Recognition of a strand and its flanking loops by a nanobody

An exposed protein strand asks two things of a binder: partners for its backbone hydrogen bonds and a fit to its side chains. At this site on a DUF6916 domain-containing protein from a Burkholderiales bacterium, a short hydrophobic strand lay between loops bearing charged and polar groups, so the binder had to cover a nonpolar surface without stranding its polar borders.

Target sequence: MELDHIRAEDFEAHLGKGLELRAATTALELELVALHRLPAHGMRAQPPFSLTLRGGRDVVLGQGMVVLAHPALGPLEVFLVPIGPDARGMRYEITFN

Starting nanobody: QVQLVESGGGLVQAGGSLTLSCVASGRTSSLKAMGWFRQAPGKEREFVAAIIWSNGTTNYADSVKGRFTISRDDAKNTVYLQMNSLKPEETAVYYCAALTENFITTNSDKYDYWGQGTQVTVSS

The predicted pose of the binder on its target:
Amino acid sequence: MELDHIRAEDFEAHLGKGLELRAATTALELELVALHRLPAHGMRAQPPFSLTLRGGRDVVLGQGMVVLAHPALGPLEVFLVPIGPDARGMRYEITFN
Amino acid sequence: QVQLVESGGGLVQAGGSLTLSCVASGRTSSLKAMGWFRQAPGKEREFVAAIIWSNGTTNYADSVKGRFTISRDDAKNTVYLQMNSLKPEETAVYYCAALTENFITTNSDKYDYWGQGTQVTVSS
Repeated sequence: MELDHIRAEDFEAHLGKGLELRAATTALELELVALHRLPAHGMRAQPPFSLTLRGGRDVVLGQGMVVLAHPALGPLEVFLVPIGPDARGMRYEITFN
Repeated sequence: QVQLVESGGGLVQAGGSLTLSCVASGRTSSLKAMGWFRQAPGKEREFVAAIIWSNGTTNYADSVKGRFTISRDDAKNTVYLQMNSLKPEETAVYYCAALTENFITTNSDKYDYWGQGTQVTVSS
């Protein structure tokens, strides 16, 4: 499946739940804590959106391409951006744009 | 084939400050993250702080957060640990460590390269 065809709705059932991310030789589960729909720009097959994820502090991923193991859609190569910690852990953003 | 060399250790009074440096040499383009661990006599090596080289993302042990700052100088392949408000229980050998993977971790077993360590002694 092309990333342009992935929808915000494909992630709604996972809000508050873990999603596995794999970067090189490490894998960790991040909690999906927010889903934000973004203004349409007409260059993408489905409306754009972003995900905010949270992980622990014992492993913190760097910015870059990772593999998100979507339970229904399979492996997705996405760009992960660490956006800073909060009281509950380290936060990350993935944008489908 | 990376060498890490720490400096800046020494004797300091409680409440004082000290800056540690770690210079990386050799095949440094392979490094993605660097950090500091410490080991007091009779204790396990513990995580202090680390920084991801590419974007400067940091993580600190809870015991040092707000008092210690890790930073980097890309031009010199050097990371620094600024230690303020030092406590006697922070007396330890401080080790520089480096990773070739794009993450940081509190698990010392995951780090690929280590320095020889520098002694920090905090007197009361």

All structures and binding changes here were computed by a model that assesses predicted interfaces, and none was measured. Residues are numbered sequentially along each chain, not by an antibody scheme.

At the start, the nanobody's CDR3 loop ran alongside the target, with Asn102, Ile104 and Thr106 pairing backbone to backbone with target Gly62, Val60 and Asp58, respectively. From CDR2, Ile52 rested on target Gly62, and Asn59 met target Arg57 and Val60. Each round made substitutions in the incumbent, the best nanobody so far, and was judged against it.

Round 1 tested N102W/F103A. Besides its backbone pairing, Asn102 had packed on target Gly62 and hydrogen-bonded to the Gln63 backbone, while Phe103 lay against target Thr26 and Leu61. The pair was predicted to be severely damaging. No reliable complex emerged, perhaps because a bulky ring replaced a compact amide just as the neighboring hydrophobic contact was cut away.

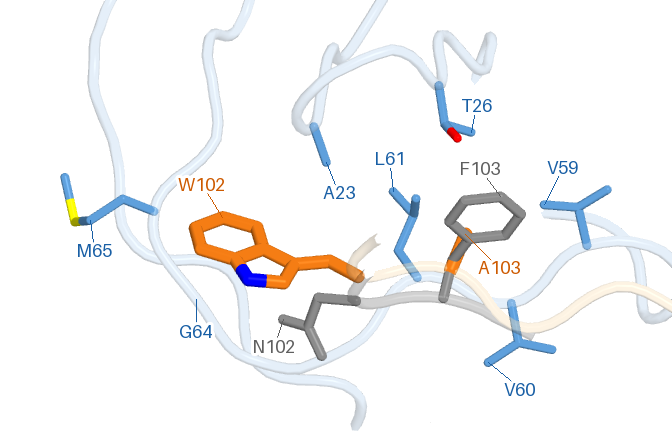
N102W/F103A near target Thr26, Val60 and Leu61, with old side chains gray, new ones orange and target residues blue. Throughout, dashed lines are the polar contacts of just the one model drawn; some don't hold up in repeat predictions, and the text doesn't count them.

Round 2 made E101Y/T105I in CDR3, where Glu101 had grazed target Ala24 and Thr25, and Thr105 had hydrogen-bonded to the target's Asp58 backbone. Predicted affinity fell sharply, and the binding mode became uncertain. Isoleucine lacks threonine's hydroxyl, but the tyrosine could equally have been responsible.

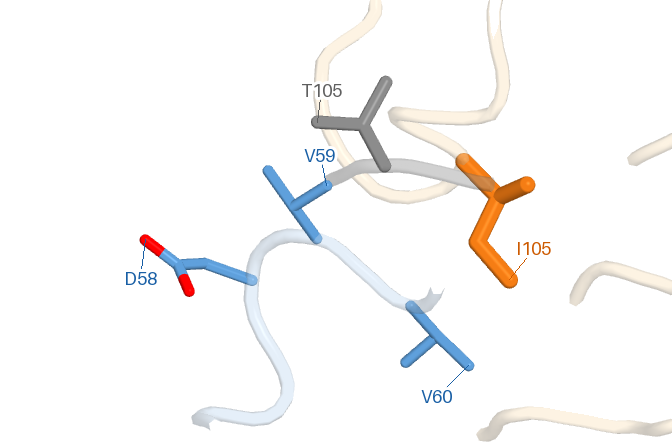
T105I near target Asp58, Val59 and Val60, with the variant laid onto the earlier design's pose.

In round 3, T57M/F103I changed a CDR2 threonine that skimmed target Val60, Pro82 and Met90, together with the ring on target Thr26 and Leu61. The combination was predicted to be neutral. Met57 packed on Val60 and Pro82, and binder Glu101 gained a hydrogen bond to Thr26. However, Ile103 packed on Thr26 alone, and binder Asn59 and Ile104 lost their packing on Val60, so gains and losses may have canceled.

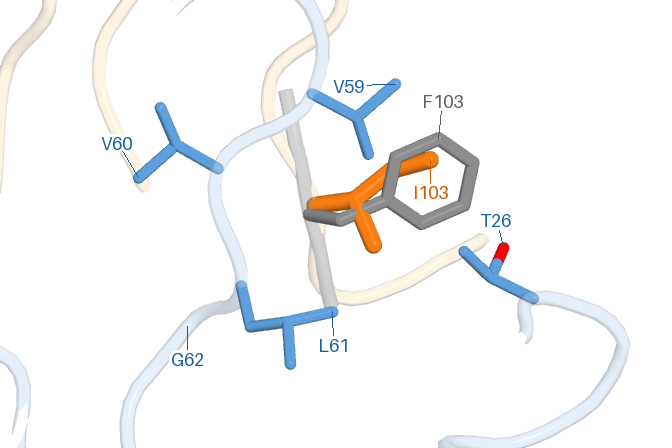
F103I beside target Thr26, Val59 and Leu61.

Round 4 introduced T106L at the residue paired with target Asp58. It was predicted to be tolerated, leaving the incumbent in place. Leucine kept the backbone bond and added packing on Asp58, suggesting that this position contributed mainly through its main chain.

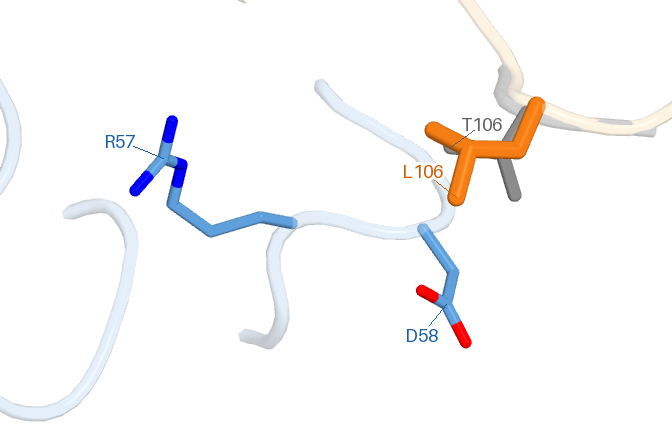
T106L beside target Arg57 and Asp58.

Round 5, N102D/T105R, placed charges at the positions bonded to the backbones of target Gly62, Gln63 and Asp58. The variant scored far below the incumbent and had no dependable pose. Aspartate cannot donate a side-chain hydrogen bond as asparagine can, and arginine is much longer than threonine, so either might have disturbed the pairing.

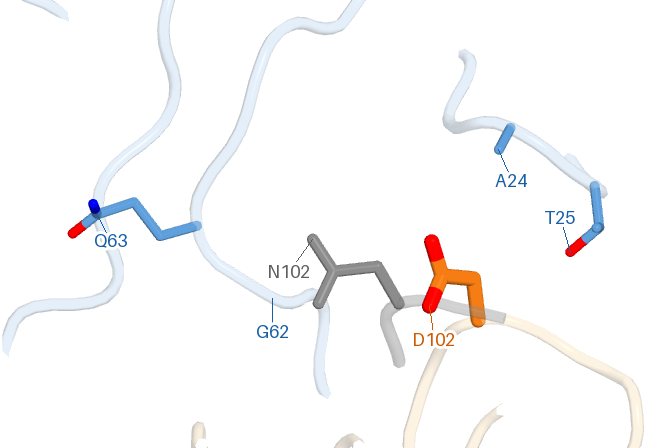
N102D near target Thr25, Gly62 and Gln63.

Round 6 combined I104L/T105R. Ile104 had paired with and packed on target Val60, next to the bond from Thr105 to target Asp58. Predicted affinity was much lower, and the model could not place the binder with confidence. Arg105 was shared with the previous round, which made it a suspect without isolating it.

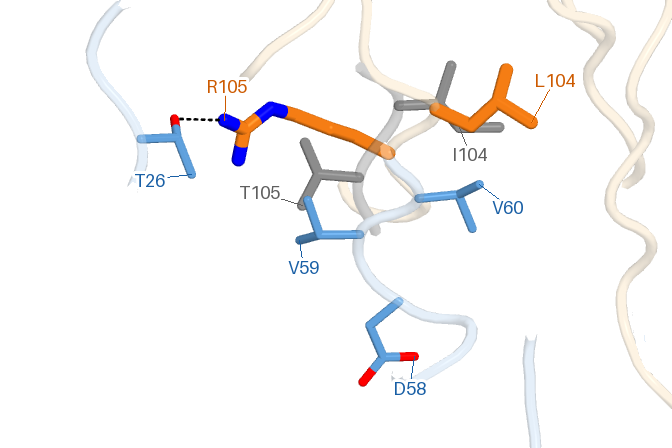
I104L/T105R near target Thr26, Asp58, Val59 and Val60.

N102S/F103R, in round 7, altered the amide at target Gly62 and Gln63 and the ring on target Thr26 and Leu61. It was predicted to be strongly deleterious. No settled complex was found. Serine may have been too short to stand in for asparagine, and a charge against leucine was probably costly.

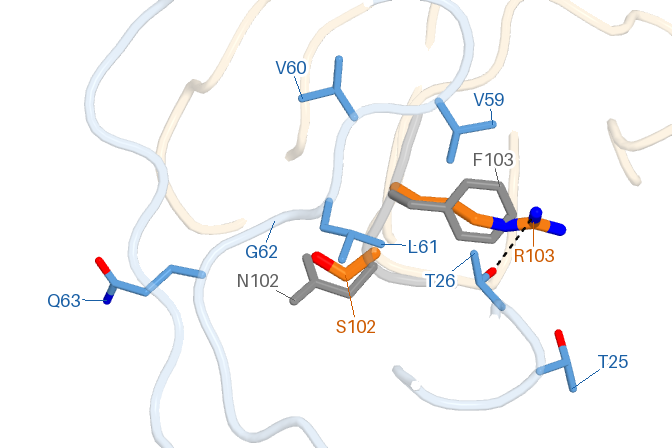
N102S/F103R near target Thr26, Leu61, Gly62 and Gln63.

Round 8 tried T57H alone, at the threonine lightly touching target Val60, Pro82 and Met90. Predicted affinity fell. Histidine packed on Pro82, but binder Asn59 lost its packing on Val60. That loss had also accompanied methionine in round 3; the rigid, polar ring, which did not pack on Val60 itself, may have compensated less well.

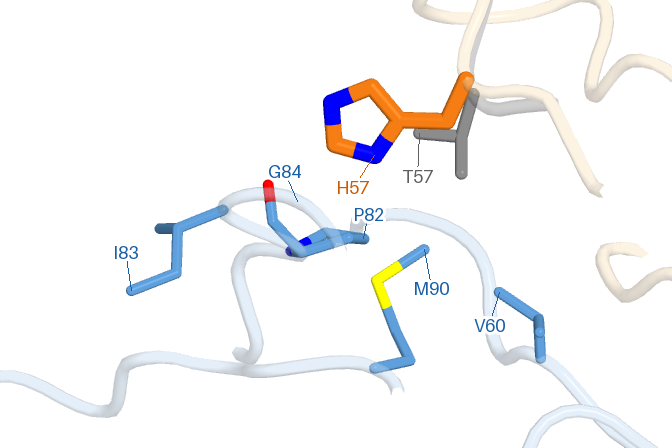
T57H among target Val60, Pro82 and Met90.

Round 9 made T58I/F103I, changing a CDR2 residue at the fringe of target Met90 and the ring on target Thr26 and Leu61. Predicted affinity was essentially unchanged. Ile58 remained peripheral, Ile103 made only glancing contacts, and binder Ile104 lost its packing on Val60. A new hydrogen bond from binder Glu101 to Thr26 may have offset the looser fit.

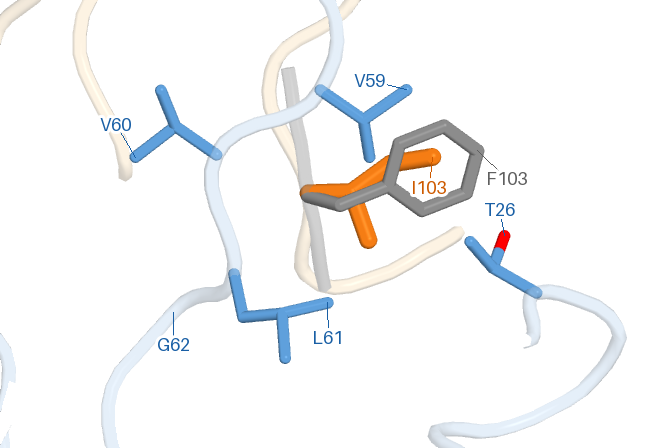
F103I near target Thr26, Val60, Leu61 and Gly62.

In round 10, N102F/T105H put rings in place of the small polar residues bonded to target Gly62, Gln63 and Asp58. The pair was predicted to be highly damaging. Without a credible pose the cause stayed uncertain, although crowding near the paired backbones was plausible.

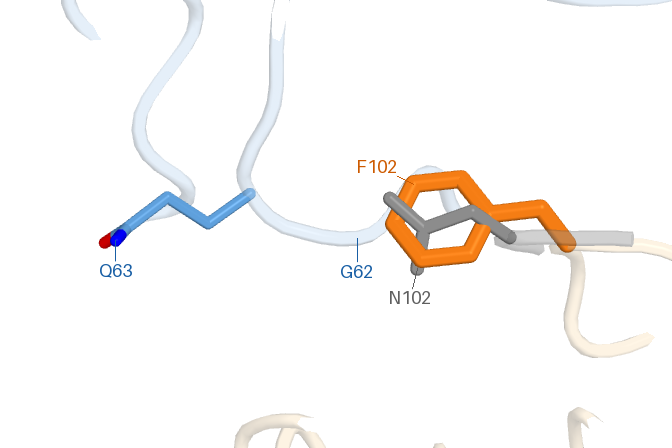
N102F beside target Gly62 and Gln63.

Round 11 tested T57L/T105Y, replacing the threonine near target Val60, Pro82 and Met90 and the one bonded to target Asp58. The variant scored well below the incumbent. Leu57 packed on Pro82, while Tyr105 gave up the Asp58 bond to pack on target Val59 and hydrogen-bond to Thr26. Binder Phe103 reached target Ala23, and Ile104 lost its packing on Val60. These contacts did not explain so large a drop.

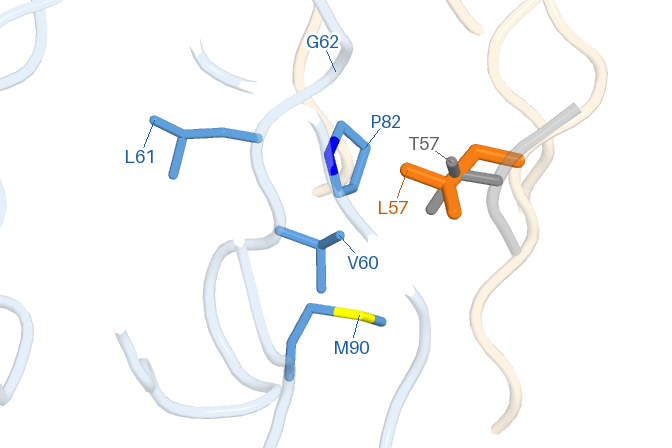
T57L near target Val60, Pro82 and Met90.

Round 12 brought S54N/F103M. Ser54 in CDR2 had no persistent target contact, and Phe103 covered target Thr26 and Leu61. The pair was predicted to be advantageous and became the incumbent. Met103 kept both contacts, and Asn54 brushed target Gln63. Binder Glu101 bonded to Thr26 and the backbone of binder Tyr60 to target Arg57, although Ile104 lost its packing on Val60. Flexible methionine may have preserved hydrophobic cover while its neighbors settled, but its share could not be separated from that of Asn54.

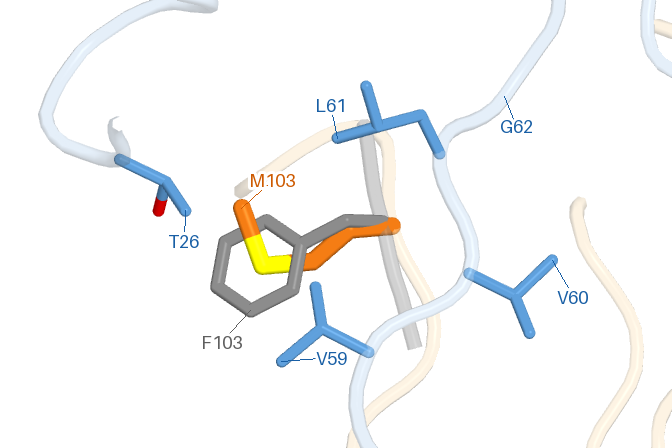
F103M beside target Thr26, Val59 and Leu61.

Round 13 made the single substitution N59W. Asn59 had hydrogen-bonded to the side chain and backbone of target Arg57 and packed on Val60. Predicted affinity rose, and the variant was carried forward. Tryptophan kept the bond to the Arg57 backbone and spread over target Arg57, Val60, Pro85, Gly89 and Met90. Binder Thr106 gained a bond to Asp58, while Tyr60 lost its bond to Arg57. The indole probably suited this spot because it offers both a broad nonpolar face and a hydrogen-bond donor.

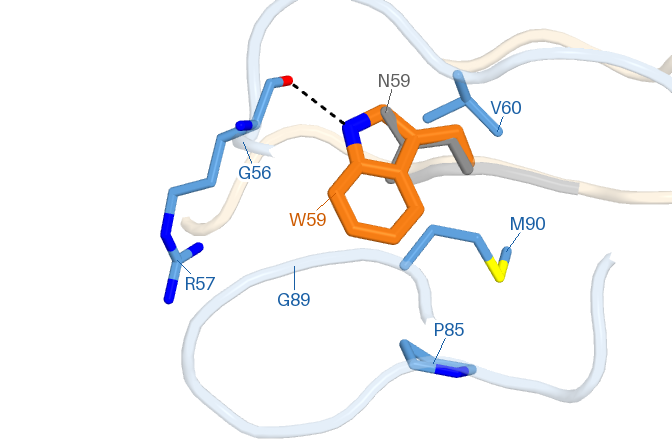
N59W among target Arg57, Val60, Pro85, Gly89 and Met90.

Round 14 tested N54G/N102D. Both asparagines now bonded to the target's Gln63 backbone, and Asn102 also paired with and packed on Gly62. Predicted affinity dropped steeply. Gly54 made no lasting contact, Asp102 kept only the backbone pairing, and binder Ile52 came off Gly62. Removing both amides likely loosened the hold on this loop.

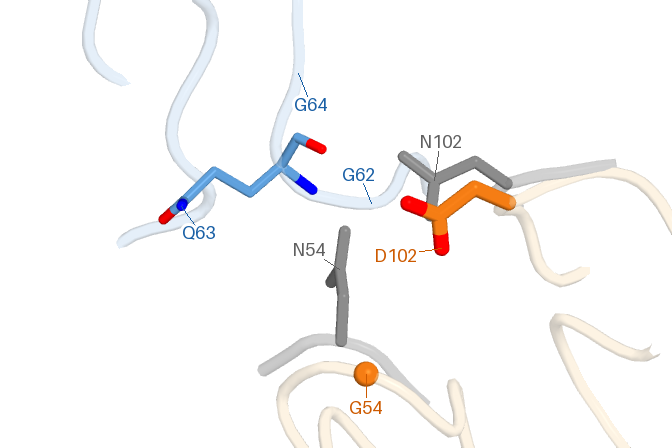
N54G/N102D near target Gly62, Gln63 and Gly64.

In round 15, N55S/I104L changed a CDR2 residue grazing target Gln63 and Pro82, and the isoleucine paired with target Val60. The result was predicted to be deleterious. Ser55 lost touch with the target, whereas Leu104 kept the pairing and packed on Val60. The shorter serine, or leucine's weaker preference for an extended backbone, may have outweighed that packing.

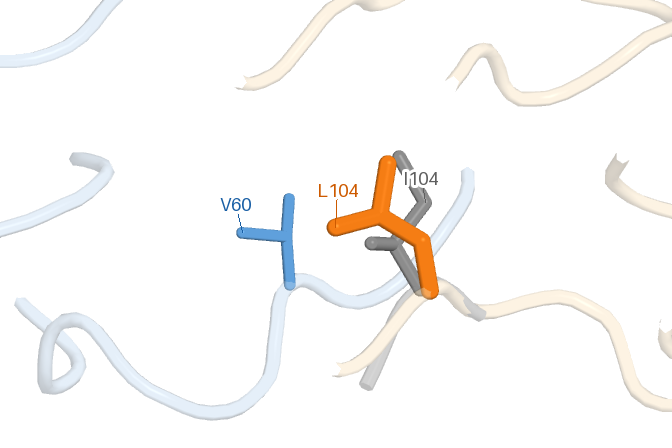
I104L beside target Val60.

Round 16 tried I52V/E101R. Ile52 lay on target Gly62, and Glu101 by now packed on and hydrogen-bonded to target Thr25. Predicted affinity was far lower. Val52 still reached Gly62, but Arg101 merely brushed Thr26. The lost Thr25 contact was the more visible cost, though the smaller valine could have contributed.

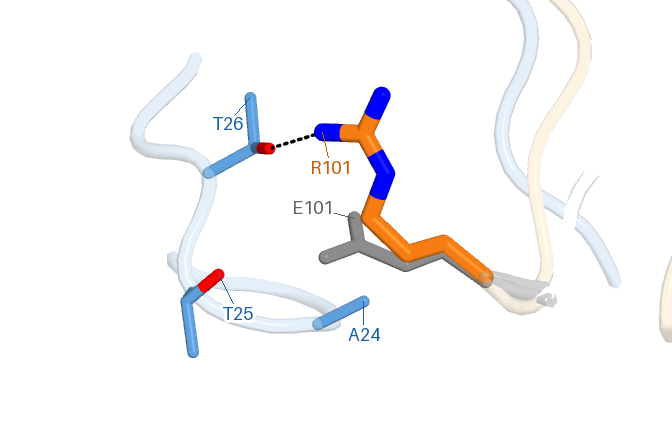
E101R near target Ala24, Thr25 and Thr26.

Round 17, I52S/W59M, replaced the isoleucine on target Gly62 and the tryptophan spanning target Arg57, Val60, Pro85, Gly89 and Met90. The variant scored far below the incumbent. Ser52 had no stable contact, and Met59 packed only on Val60. Binder Asp62 lost a salt bridge to Arg57, and Thr106 a bond to Asp58. New contacts from binder Glu101, Thr105 and Lys110 apparently could not replace the surface that CDR2 had buried.

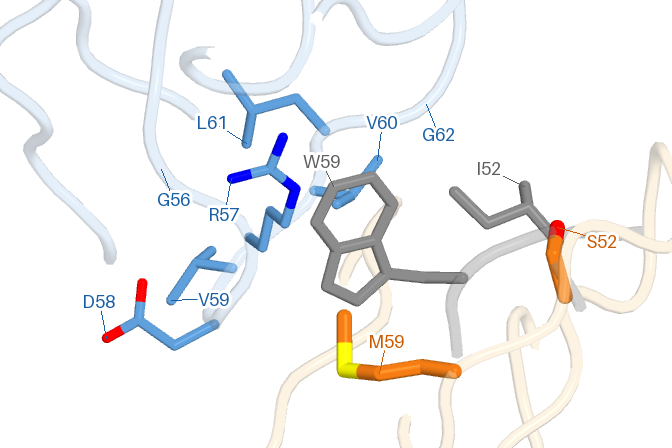
I52S/W59M near target Arg57, Val60 and Gly62.

Round 18 made I52Y/N55H, at the residue on target Gly62 and the one skimming target Gln63 and Pro82. The pair was predicted to be very damaging. Yet Tyr52 packed along target Val60 to Gly62 with hydrogen bonds to their backbone, His55 packed on Gly62 and Gln63 and bonded to the latter, and binder Met103 reached Val59. The contacts alone did not account for the loss; two rings may have strained a confined space.

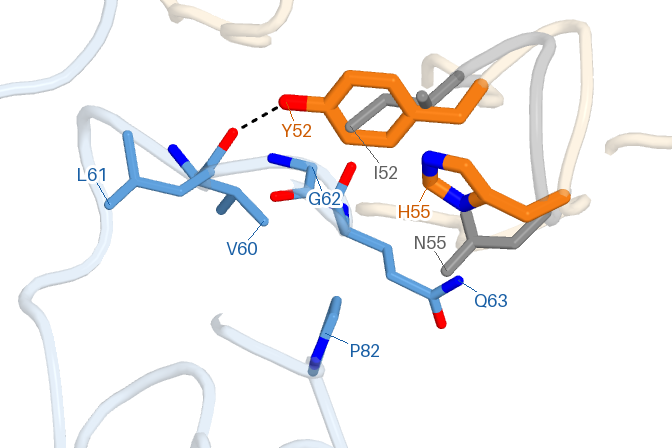
I52Y/N55H near target Val60, Leu61, Gly62 and Gln63.

Round 19 combined N55D/T105Y. Asn55 had only light contact with target Gln63 and Pro82, and Thr105 bonded to the target's Asp58 backbone. The pair was predicted to be beneficial and became the incumbent. Asp55 packed on Gln63 and bonded to its backbone, while Tyr105 packed on target Val59 and bonded to Thr26. Binder Asn102 added a bond to the Gly62 backbone, and Met103 reached Ala23. Tyr105 had made the same contacts in round 11, so its value probably depended on its companions: Leu57 may have masked a benefit there, or Asp55 may have supplied the gain here.

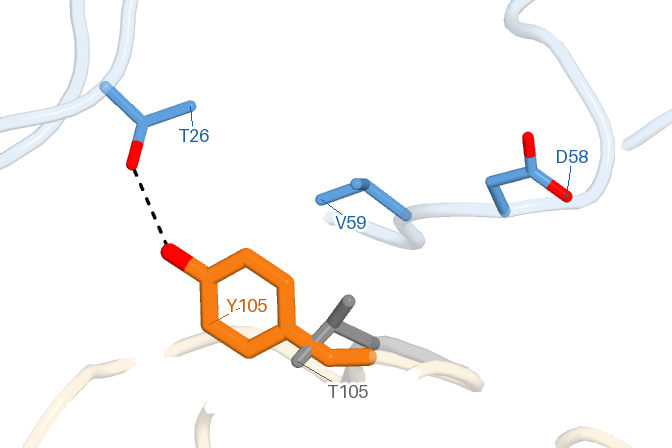
T105Y beside target Thr26, Asp58 and Val59.

The best design overall thus carried S54N/N55D/N59W/F103M/T105Y. Its interface was modeled with confidence, and its predicted affinity was far higher than that of the starting nanobody.

Final nanobody: QVQLVESGGGLVQAGGSLTLSCVASGRTSSLKAMGWFRQAPGKEREFVAAIIWNDGTTWYADSVKGRFTISRDDAKNTVYLQMNSLKPEETAVYYCAALTENMIYTNSDKYDYWGQGTQVTVSS

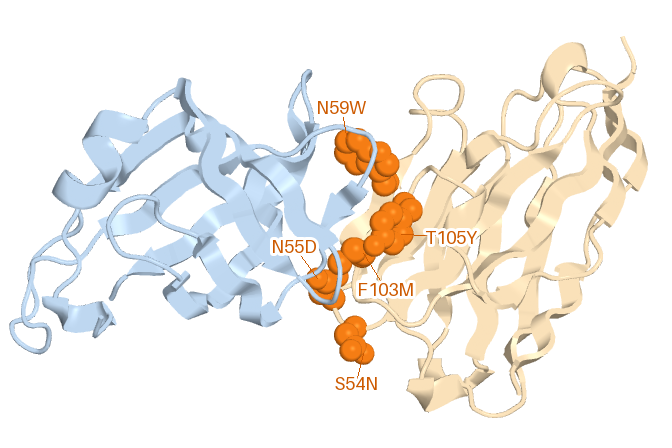
The whole final complex, with the target pale blue, the binder pale orange and side chains that differ from the start shown as orange spheres.

For this target, the predictions favored an intact backbone pairing of binder positions 102, 104 and 106 with target Gly62, Val60 and Asp58. Along it they favored asparagine at 102, isoleucine at 104 and a nonpolar side chain at 103, with methionine covering target Ala23, Thr26, Val59 and Leu61 in the best design. Position 106 accepted threonine or leucine. Position 105 held threonine or, in the right context, a tyrosine reaching target Val59 and Thr26.

Around this core, the clearest preference was for tryptophan at binder position 59, the only gain traced to a single substitution. The best design also placed Ile52 on target Gly62, compact polar residues at 54 and 55 near target Gln63, Glu101 at target Thr25, and framework Asp62 against target Arg57. The predictions argued against histidine at 57 and, on the weaker evidence of paired substitutions, against replacing Ile52, Glu101 or Asn102, putting alanine or arginine at 103, or putting arginine at 105. Additional contacts did not by themselves mean higher predicted affinity.